Residue swaps in a three-helix minibinder against a DUF6362 domain-containing protein

The target is a DUF6362 domain-containing protein from Alphaproteobacteria, and the surface studied here poses a mixed chemical problem. Its greasy side chains, among them M22, L25, W39, I67, L74, L77 and W89, lie close to a set of acids, D28, D65, D68, D71 and D83, with the basic K56 and K86 nearby. A binder has to cover the apolar patches without leaving its own charged and polar groups badly matched. The starting design was a 70-residue minibinder with three helices and a short C-terminal tail. Structures and outcomes alike were computed, not measured: each swap was judged by how a structure prediction model scored the interface with and without it. Whether any of these designs binds in reality is unknown.

Target sequence: MPKRKWDAPAVAKRMEEAANTMKRLPEDGVRPRGHSSSWPPFLREYWESYGMQDVKVRLGPPTPDAIDRMDEALSWLHTLEPDQAKLVWLRAEKVPWKFIMAQLGVCRETARQRYLIAMATLSAKLNQQKNA

Starting binder sequence: HKTVLELAVEASKSLLRRIIKVYEDLGPKSEHDRRKFKEYQDALAGLQNGDYGPGKIILYFKTAQFSPFQ

Structure prediction before any mutation:
Amino acid sequence: MPKRKWDAPAVAKRMEEAANTMKRLPEDGVRPRGHSSSWPPFLREYWESYGMQDVKVRLGPPTPDAIDRMDEALSWLHTLEPDQAKLVWLRAEKVPWKFIMAQLGVCRETARQRYLIAMATLSAKLNQQKNA
Amino acid sequence: HKTVLELAVEASKSLLRRIIKVYEDLGPKSEHDRRKFKEYQDALAGLQNGDYGPGKIILYFKTAQFSPFQ
């Protein structure tokens, strides 16, 4: 059996990298960012507790090469069923399990199991695509 | 009241403008980067004209629907 090039940890790292790249993109200048009053309360609490503003300041804007890597990871994400893709992306953004549980309407163990299944599915699909 | 589709389109436009700004600020120097810059510009123009077709539009459209941080 040939070695797989994309195990679940490697895919998860690329997905996390992609989420960080997306957070580092500069503001578009067309729409003010300060309309936080329309956010659900649990998302505002997450932003305040996680310090997302500090991530932008430390890292600066991404390079075109980082954007290319982000596009590749996003293309992988769209091979999944929508519910699986959403879960993988939320974890790539490091959204705490308590908010994922609320958004999906399931308990923590169910959310974790669905994530593990989604990552295994994605890893398998990526390794299969190399034989096309 | 905007629909889910209209919200996803607006979020996708925002993401594309943010990407385009990176290229505008740096100035693409390689042929690869110029081609990518053009692709992002074309995708944004498509969304502005109501074209929700394939390519980069699909990438950001689906991602925008699922991200809590648009």

The first step was R17Q, in helix 1 of the binder. The calculation found it harmless, about level with the starting design, which therefore remained the working design. R17 had formed a salt bridge with the target's D28 and lain against D28 and V30; Q17 kept only a slight contact with D28. Glutamine is polar but uncharged, so the ion pair was lost, apparently at little cost.

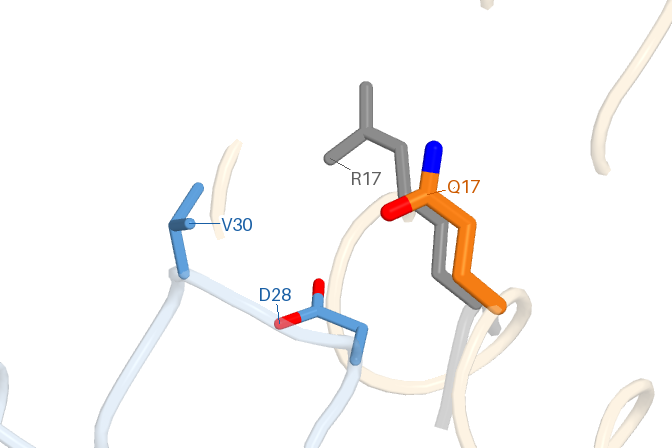
Close-up of R17Q, with the old side chain in gray, the new one in orange and the target's D28 and V30 in blue. Dashes in these pictures mark polar contacts in a single prediction; the discussion ignores those that don't recur across predictions.

Next came Y60F, in helix 3. This swap was favored by the calculation, and F60 was carried forward into the working design. Y60 had hydrogen-bonded to the target's D71 and packed on M70 and L74. F60 gave up the hydrogen bond and packed on M22, L74, L77 and W89. The binder also shifted on the target, and F69 in its tail gained a contact with D83. A likely reason is that the purely apolar ring suited this greasy pocket, though the shift makes it hard to separate the ring's own effect from the rest.

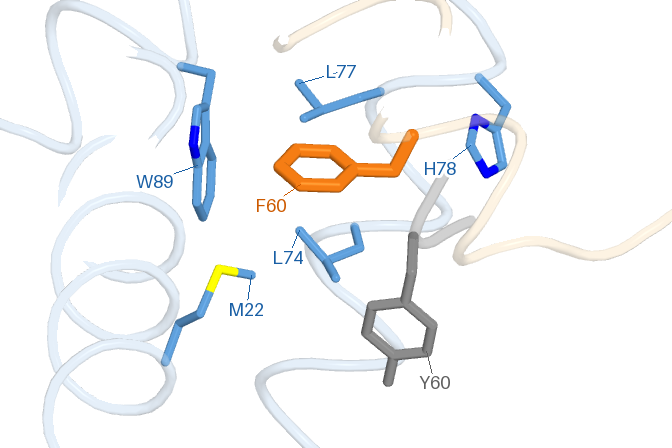
Close-up of Y60F, with the old binder laid onto the new pose and the target's M22, L74, L77, H78 and W89 drawn.

Position 17 was then revisited with R17K, and the predicted binding was essentially unchanged; the swap was not kept. Before it, R17 packed on the target's D28 and paired with it in a salt bridge. K17 still packed on D28, but the salt bridge was no longer seen. Lysine keeps the positive charge, so the result suggests that the exact pairing at this spot matters little.

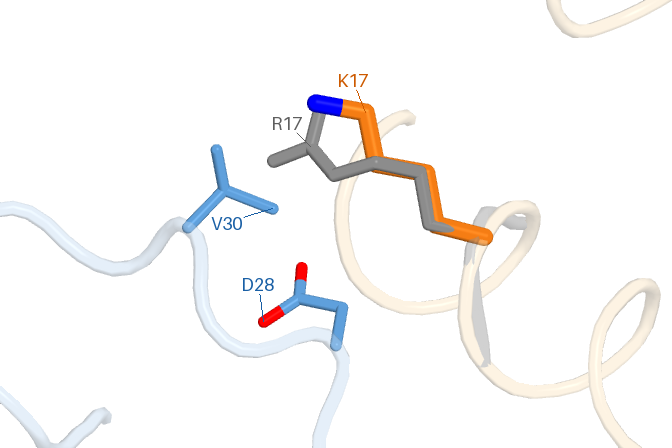
Close-up of R17K, with the target's D28 and V30 drawn.

In the tail, the swap F69N was predicted to bind more weakly than the working design, and it was dropped. F69 had rested against the target's D83, K86, L90, Q103 and L104, whereas N69 made no lasting contact. The neighboring backbone hydrogen bond from Q70 to D83 disappeared too. Asparagine is small and polar, and probably cannot replace the broad apolar surface of phenylalanine here.

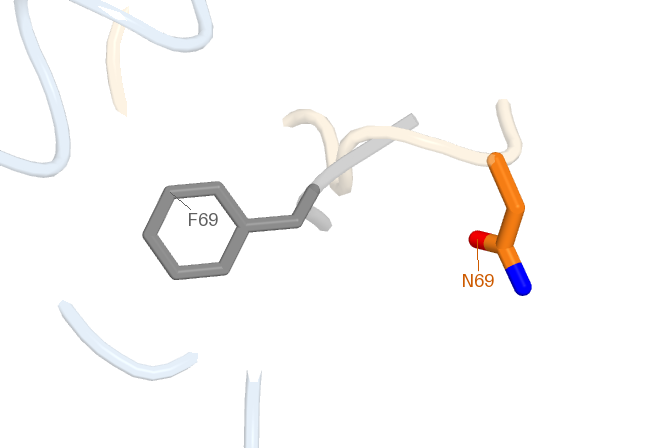
Close-up of F69N, with the old binder laid onto the new pose and no target residue close enough to be drawn.

The following step joined two helix 3 swaps, K56S + F60M. Together they were predicted to be very harmful, and neither was kept. The binder's K56 had formed a salt bridge with the target's D71 and a backbone hydrogen bond to H78, while F60 had packed on M22, L74, L77 and W89. Neither S56 nor M60 held a stable contact, and the binder shifted, costing further contacts around the end of helix 3. Loss of a charge and loss of an aromatic ring could each have contributed, and this pair cannot divide the blame.

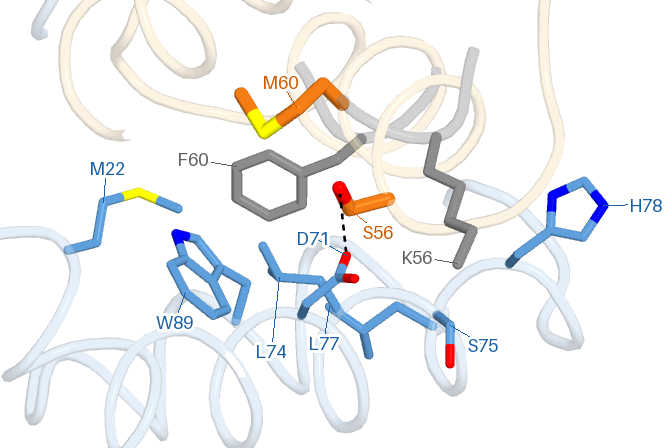
Close-up of K56S + F60M, with the target's M22, D71, L74, S75, L77, H78 and W89 drawn.

K36S, in helix 2, was strongly disfavored by the calculation, and K36 stayed. In the working design K36 made a salt bridge with the target's D71. Serine has no charge to offer that acid, which probably explains much of the loss. The model did not place the variant reliably, however, so its contacts cannot be compared in detail.

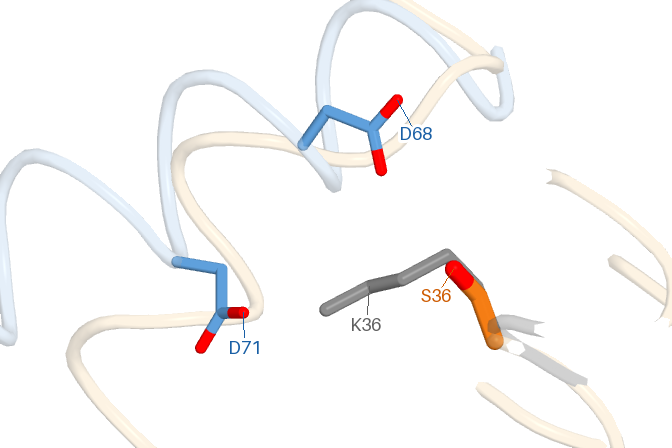
Close-up of K36S, with the variant laid onto the earlier design's pose and the target's D68 and D71 drawn.

Two swaps were then made at once, R17L + K62F, in helices 1 and 3. The pair was predicted to bind more tightly than the working design, and both were carried forward. R17 had packed on and paired with the target's D28; L17 kept the packing without the charge. K62 had touched nothing steadily, but F62 lay against the target's W39. The binder's I57 also gained contacts with L74, S75 and H78, while K56 lost its salt bridge with D71. The new aromatic contact with W39 is a plausible source of the gain, but the two swaps were not tested apart.

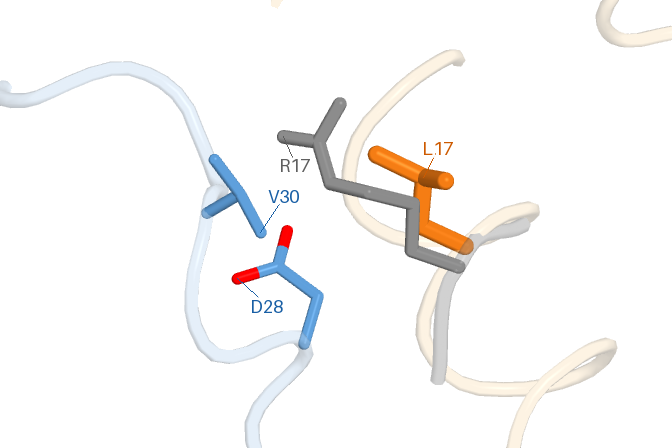
Close-up of R17L from the step R17L + K62F, with the target's D28 and V30 drawn.

F66L, near the end of helix 3, made no real difference to the predicted binding, so F66 was retained. Both side chains packed on the target's S38 and W39. Leucine is also apolar, and it seems to cover the same small area well enough without the ring.

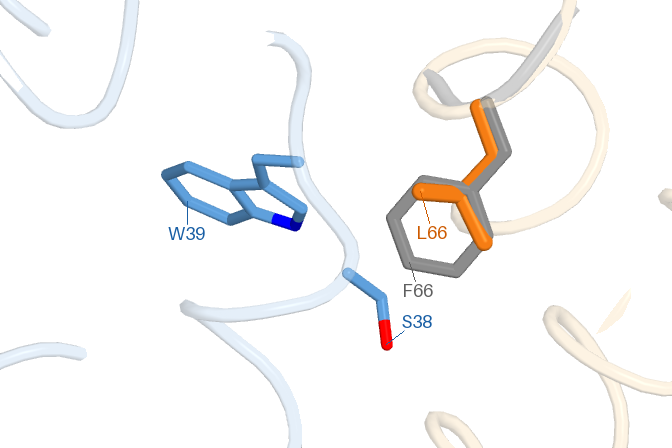
Close-up of F66L, with the target's S38 and W39 drawn.

Another swap in the tail, P68E, was predicted to be harmless, and P68 was left in place. Proline had only a marginal contact with the target's D83 and K86, and glutamate had the same. A side chain so lightly engaged probably has little influence, even when a negative charge is added.

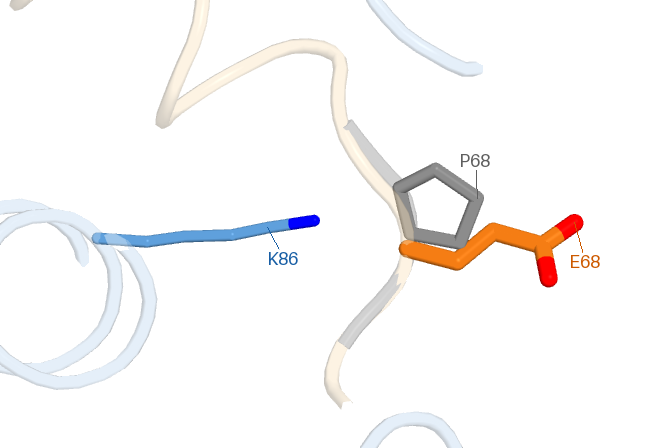
Close-up of P68E, with the target's K86 drawn.

F60Y put the original tyrosine back into the improved working design. The calculation rated the two about equal, and F60 was kept. By this stage F60 packed on the target's L77, H78, P82 and A85. Y60 retained H78 and P82, and its side chain hydrogen-bonded to the backbone of L80. That new bond may have offset the lost apolar contact. The gain first seen with phenylalanine therefore seems to depend on how the binder sits, rather than on any general objection to a hydroxyl group.

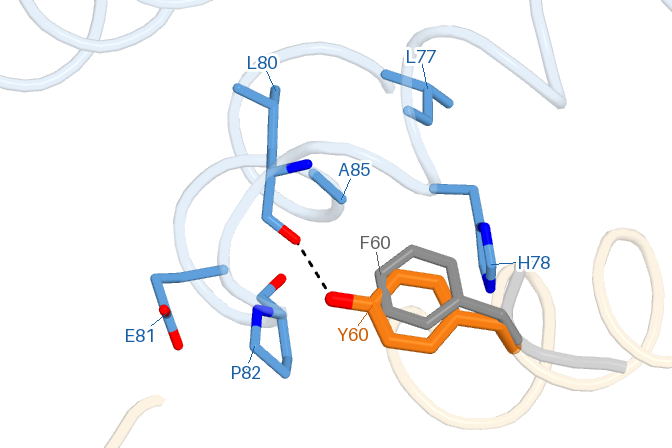
Close-up of F60Y, with the target's L77, H78, L80, E81, P82 and A85 drawn.

In helix 1, A11T + R18L was predicted to bind far more weakly, and the working design did not change. Position 11 touched nothing steadily with either residue. R18, by contrast, had hydrogen-bonded through its side chain to the backbone of the target's M22, L25 and P26, and had packed on L25, P26, E27 and D28. L18 kept only the packing on L25 and P26, and the binder's S14 lost its hydrogen bond to D28. Leucine cannot make those side-chain hydrogen bonds, so R18L is the likelier cause, though the pair does not prove it.

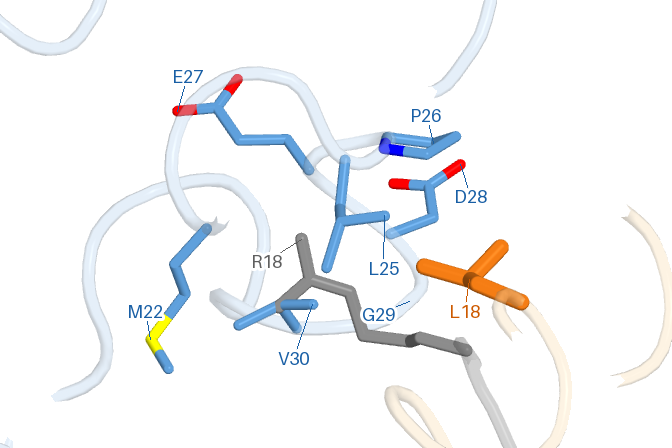
Close-up of R18L from the step A11T + R18L, with the target's M22, L25, P26, E27, D28, G29 and V30 drawn.

The next pair, L15Y + F61V, drew a similarly severe verdict: much weaker predicted binding, with neither swap adopted. Y15 actually gained contacts, adding L25, M70 and L74 to the target's M22 and hydrogen-bonding to D71. F61, however, had packed on M22, W39, L74, L77 and W89, and V61 reached only L74. Valine's smaller side chain may have left much of that apolar surface uncovered, but a bulky tyrosine at position 15 could also have done harm.

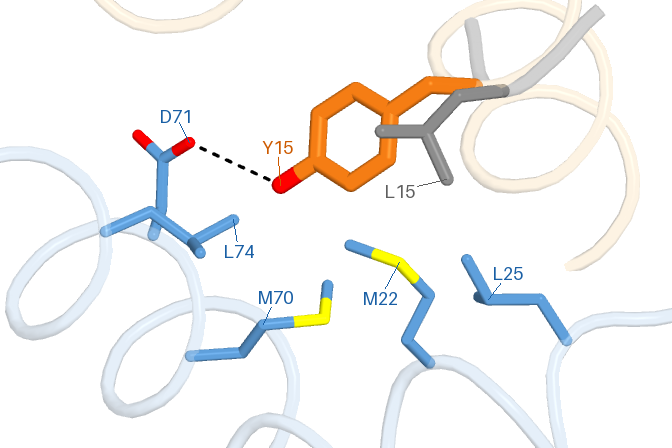
Close-up of L15Y from the step L15Y + F61V, with the target's M22, L25, M70, D71 and L74 drawn.

With L17Q, position 17 was tried again on its own. It was predicted to be neither helpful nor harmful, and L17 remained. Leucine and glutamine each packed on the target's D28. As with the earlier single swaps here, a change of polarity appears to be tolerated.

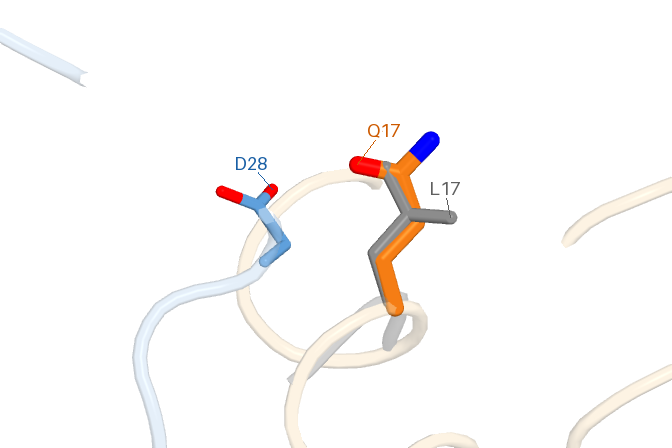
Close-up of L17Q, with the target's D28 drawn.

L17F + F62K was disfavored by the calculation, and the working design kept L17 and F62. F17 still packed on the target's D28, but K62 lost the contact with W39 that F62 had made. The binder's K56 regained its salt bridge with D71, yet this did not make up the difference. Losing an aromatic side chain beside W39 is a reasonable explanation, although phenylalanine at position 17 was not tested alone.

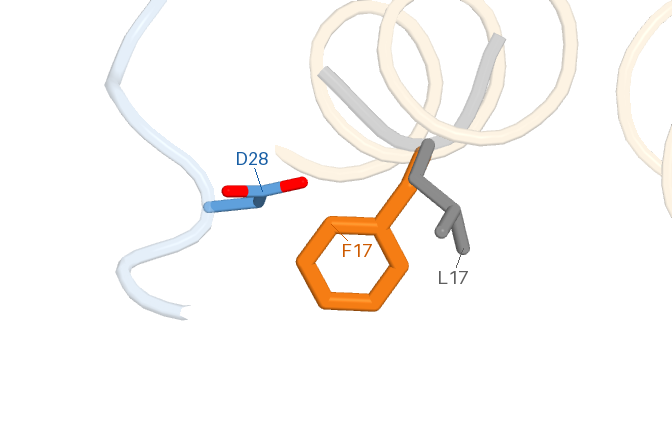
Close-up of L17F from the step L17F + F62K, with the target's D28 drawn.

K56S was now tried by itself, and the predicted binding barely moved; K56 stayed. In this working design the lysine no longer paired with D71 and only grazed the target's H78, as did the serine. With no salt bridge left to lose, removing the charge probably cost little. The result does not show that K56 was equally dispensable in the earlier pose.

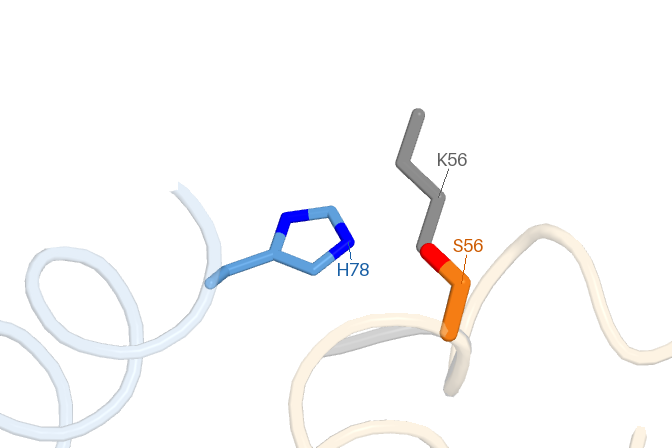
Close-up of K56S, with the target's H78 drawn.

I57K + A64L, both in helix 3, were together predicted to bind more weakly, and both were rejected. I57 had packed on the target's L74, S75 and H78, but K57 kept only H78. Position 64 packed on P82 before and after. The binder's F60 also lost its contacts with P82 and A85. A charged lysine is a poor match for the apolar L74, which may explain part of the loss, but the larger leucine at position 64 cannot be cleared.

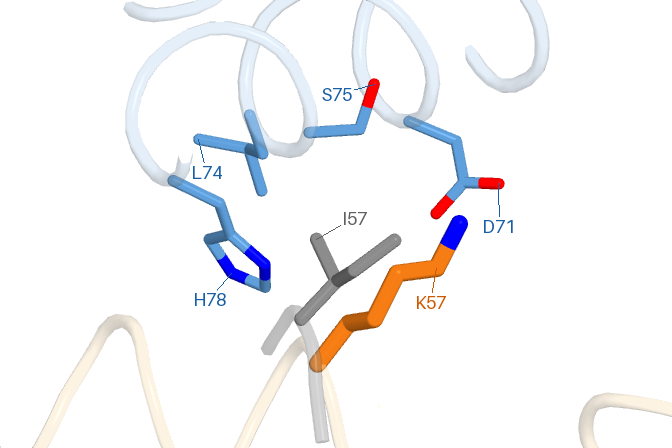
Close-up of I57K from the step I57K + A64L, with the target's D71, L74, S75 and H78 drawn.

L15I, in helix 1, came out level with the working design and was not carried forward. L15 had packed on the target's M22; I15 did so too and added L25, while R18 lost its side-chain hydrogen bond to the backbone of M22. Isoleucine is about as large and as greasy as leucine, which fits the small effect.

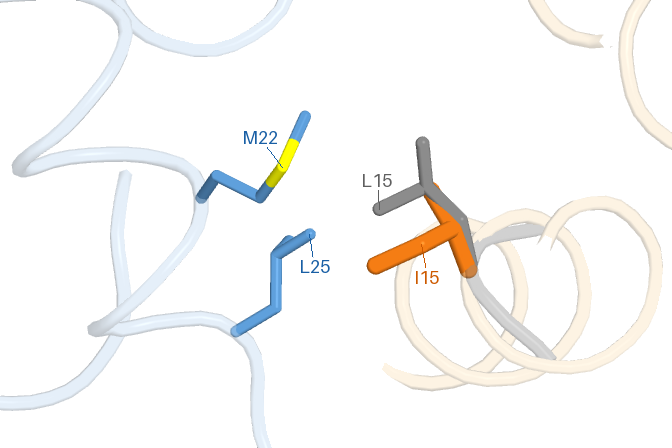
Close-up of L15I, with the target's M22 and L25 drawn.

The best design overall was the one carrying R17L, Y60F and K62F, and its predicted advantage over the starting design was large.

Final binder sequence: HKTVLELAVEASKSLLLRIIKVYEDLGPKSEHDRRKFKEYQDALAGLQNGDYGPGKIILFFFTAQFSPFQ

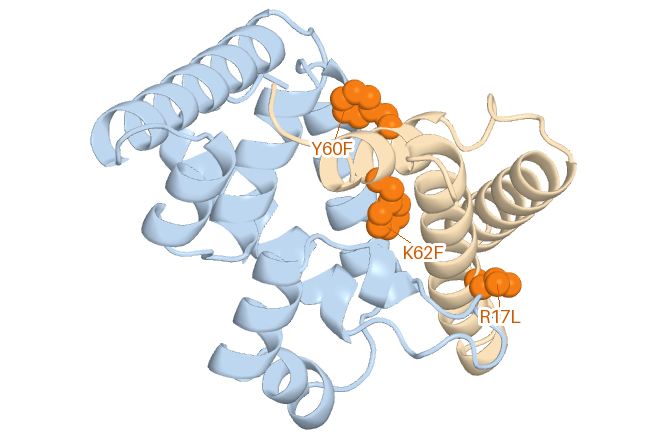
The whole final complex, with the target in pale blue, the binder in pale orange and the side chains that differ from the start as orange spheres.

Taken together, the predictions favor a binder that lays apolar, often aromatic, side chains over the target's greasy surface and saves its charges for a few well-placed partners. The clearest single results concern K36 and F69. Position 36 wants a positive charge facing D71, and serine there is to be avoided. Position 69 wants a large apolar side chain against D83, K86, L90, Q103 and L104, not a small polar one.

Other positions carry lessons that remain provisional because swaps came together. R18 probably needs to stay an arginine, able to reach the backbone of M22, L25 and P26. F61 probably needs its bulk among M22, W39, L74, L77 and W89. An aromatic residue at 62, beside W39, and an apolar one at 57, near L74, also look worthwhile. At position 60, phenylalanine or tyrosine served equally well in the later pose, while methionine appeared only in a pair that fared badly.

Several positions leave room for choice. Position 17 tolerated arginine, lysine, glutamine or leucine in single swaps, so its salt bridge with D28 is not worth protecting at the expense of other contacts. Position 15 accepted leucine or isoleucine, position 66 phenylalanine or leucine, and position 68 proline or glutamate. K56 could be replaced once it no longer paired with D71. What the predictions advise against is trading away broad apolar contact, or a charge that is already paired with D71 at position 36, for a small polar side chain.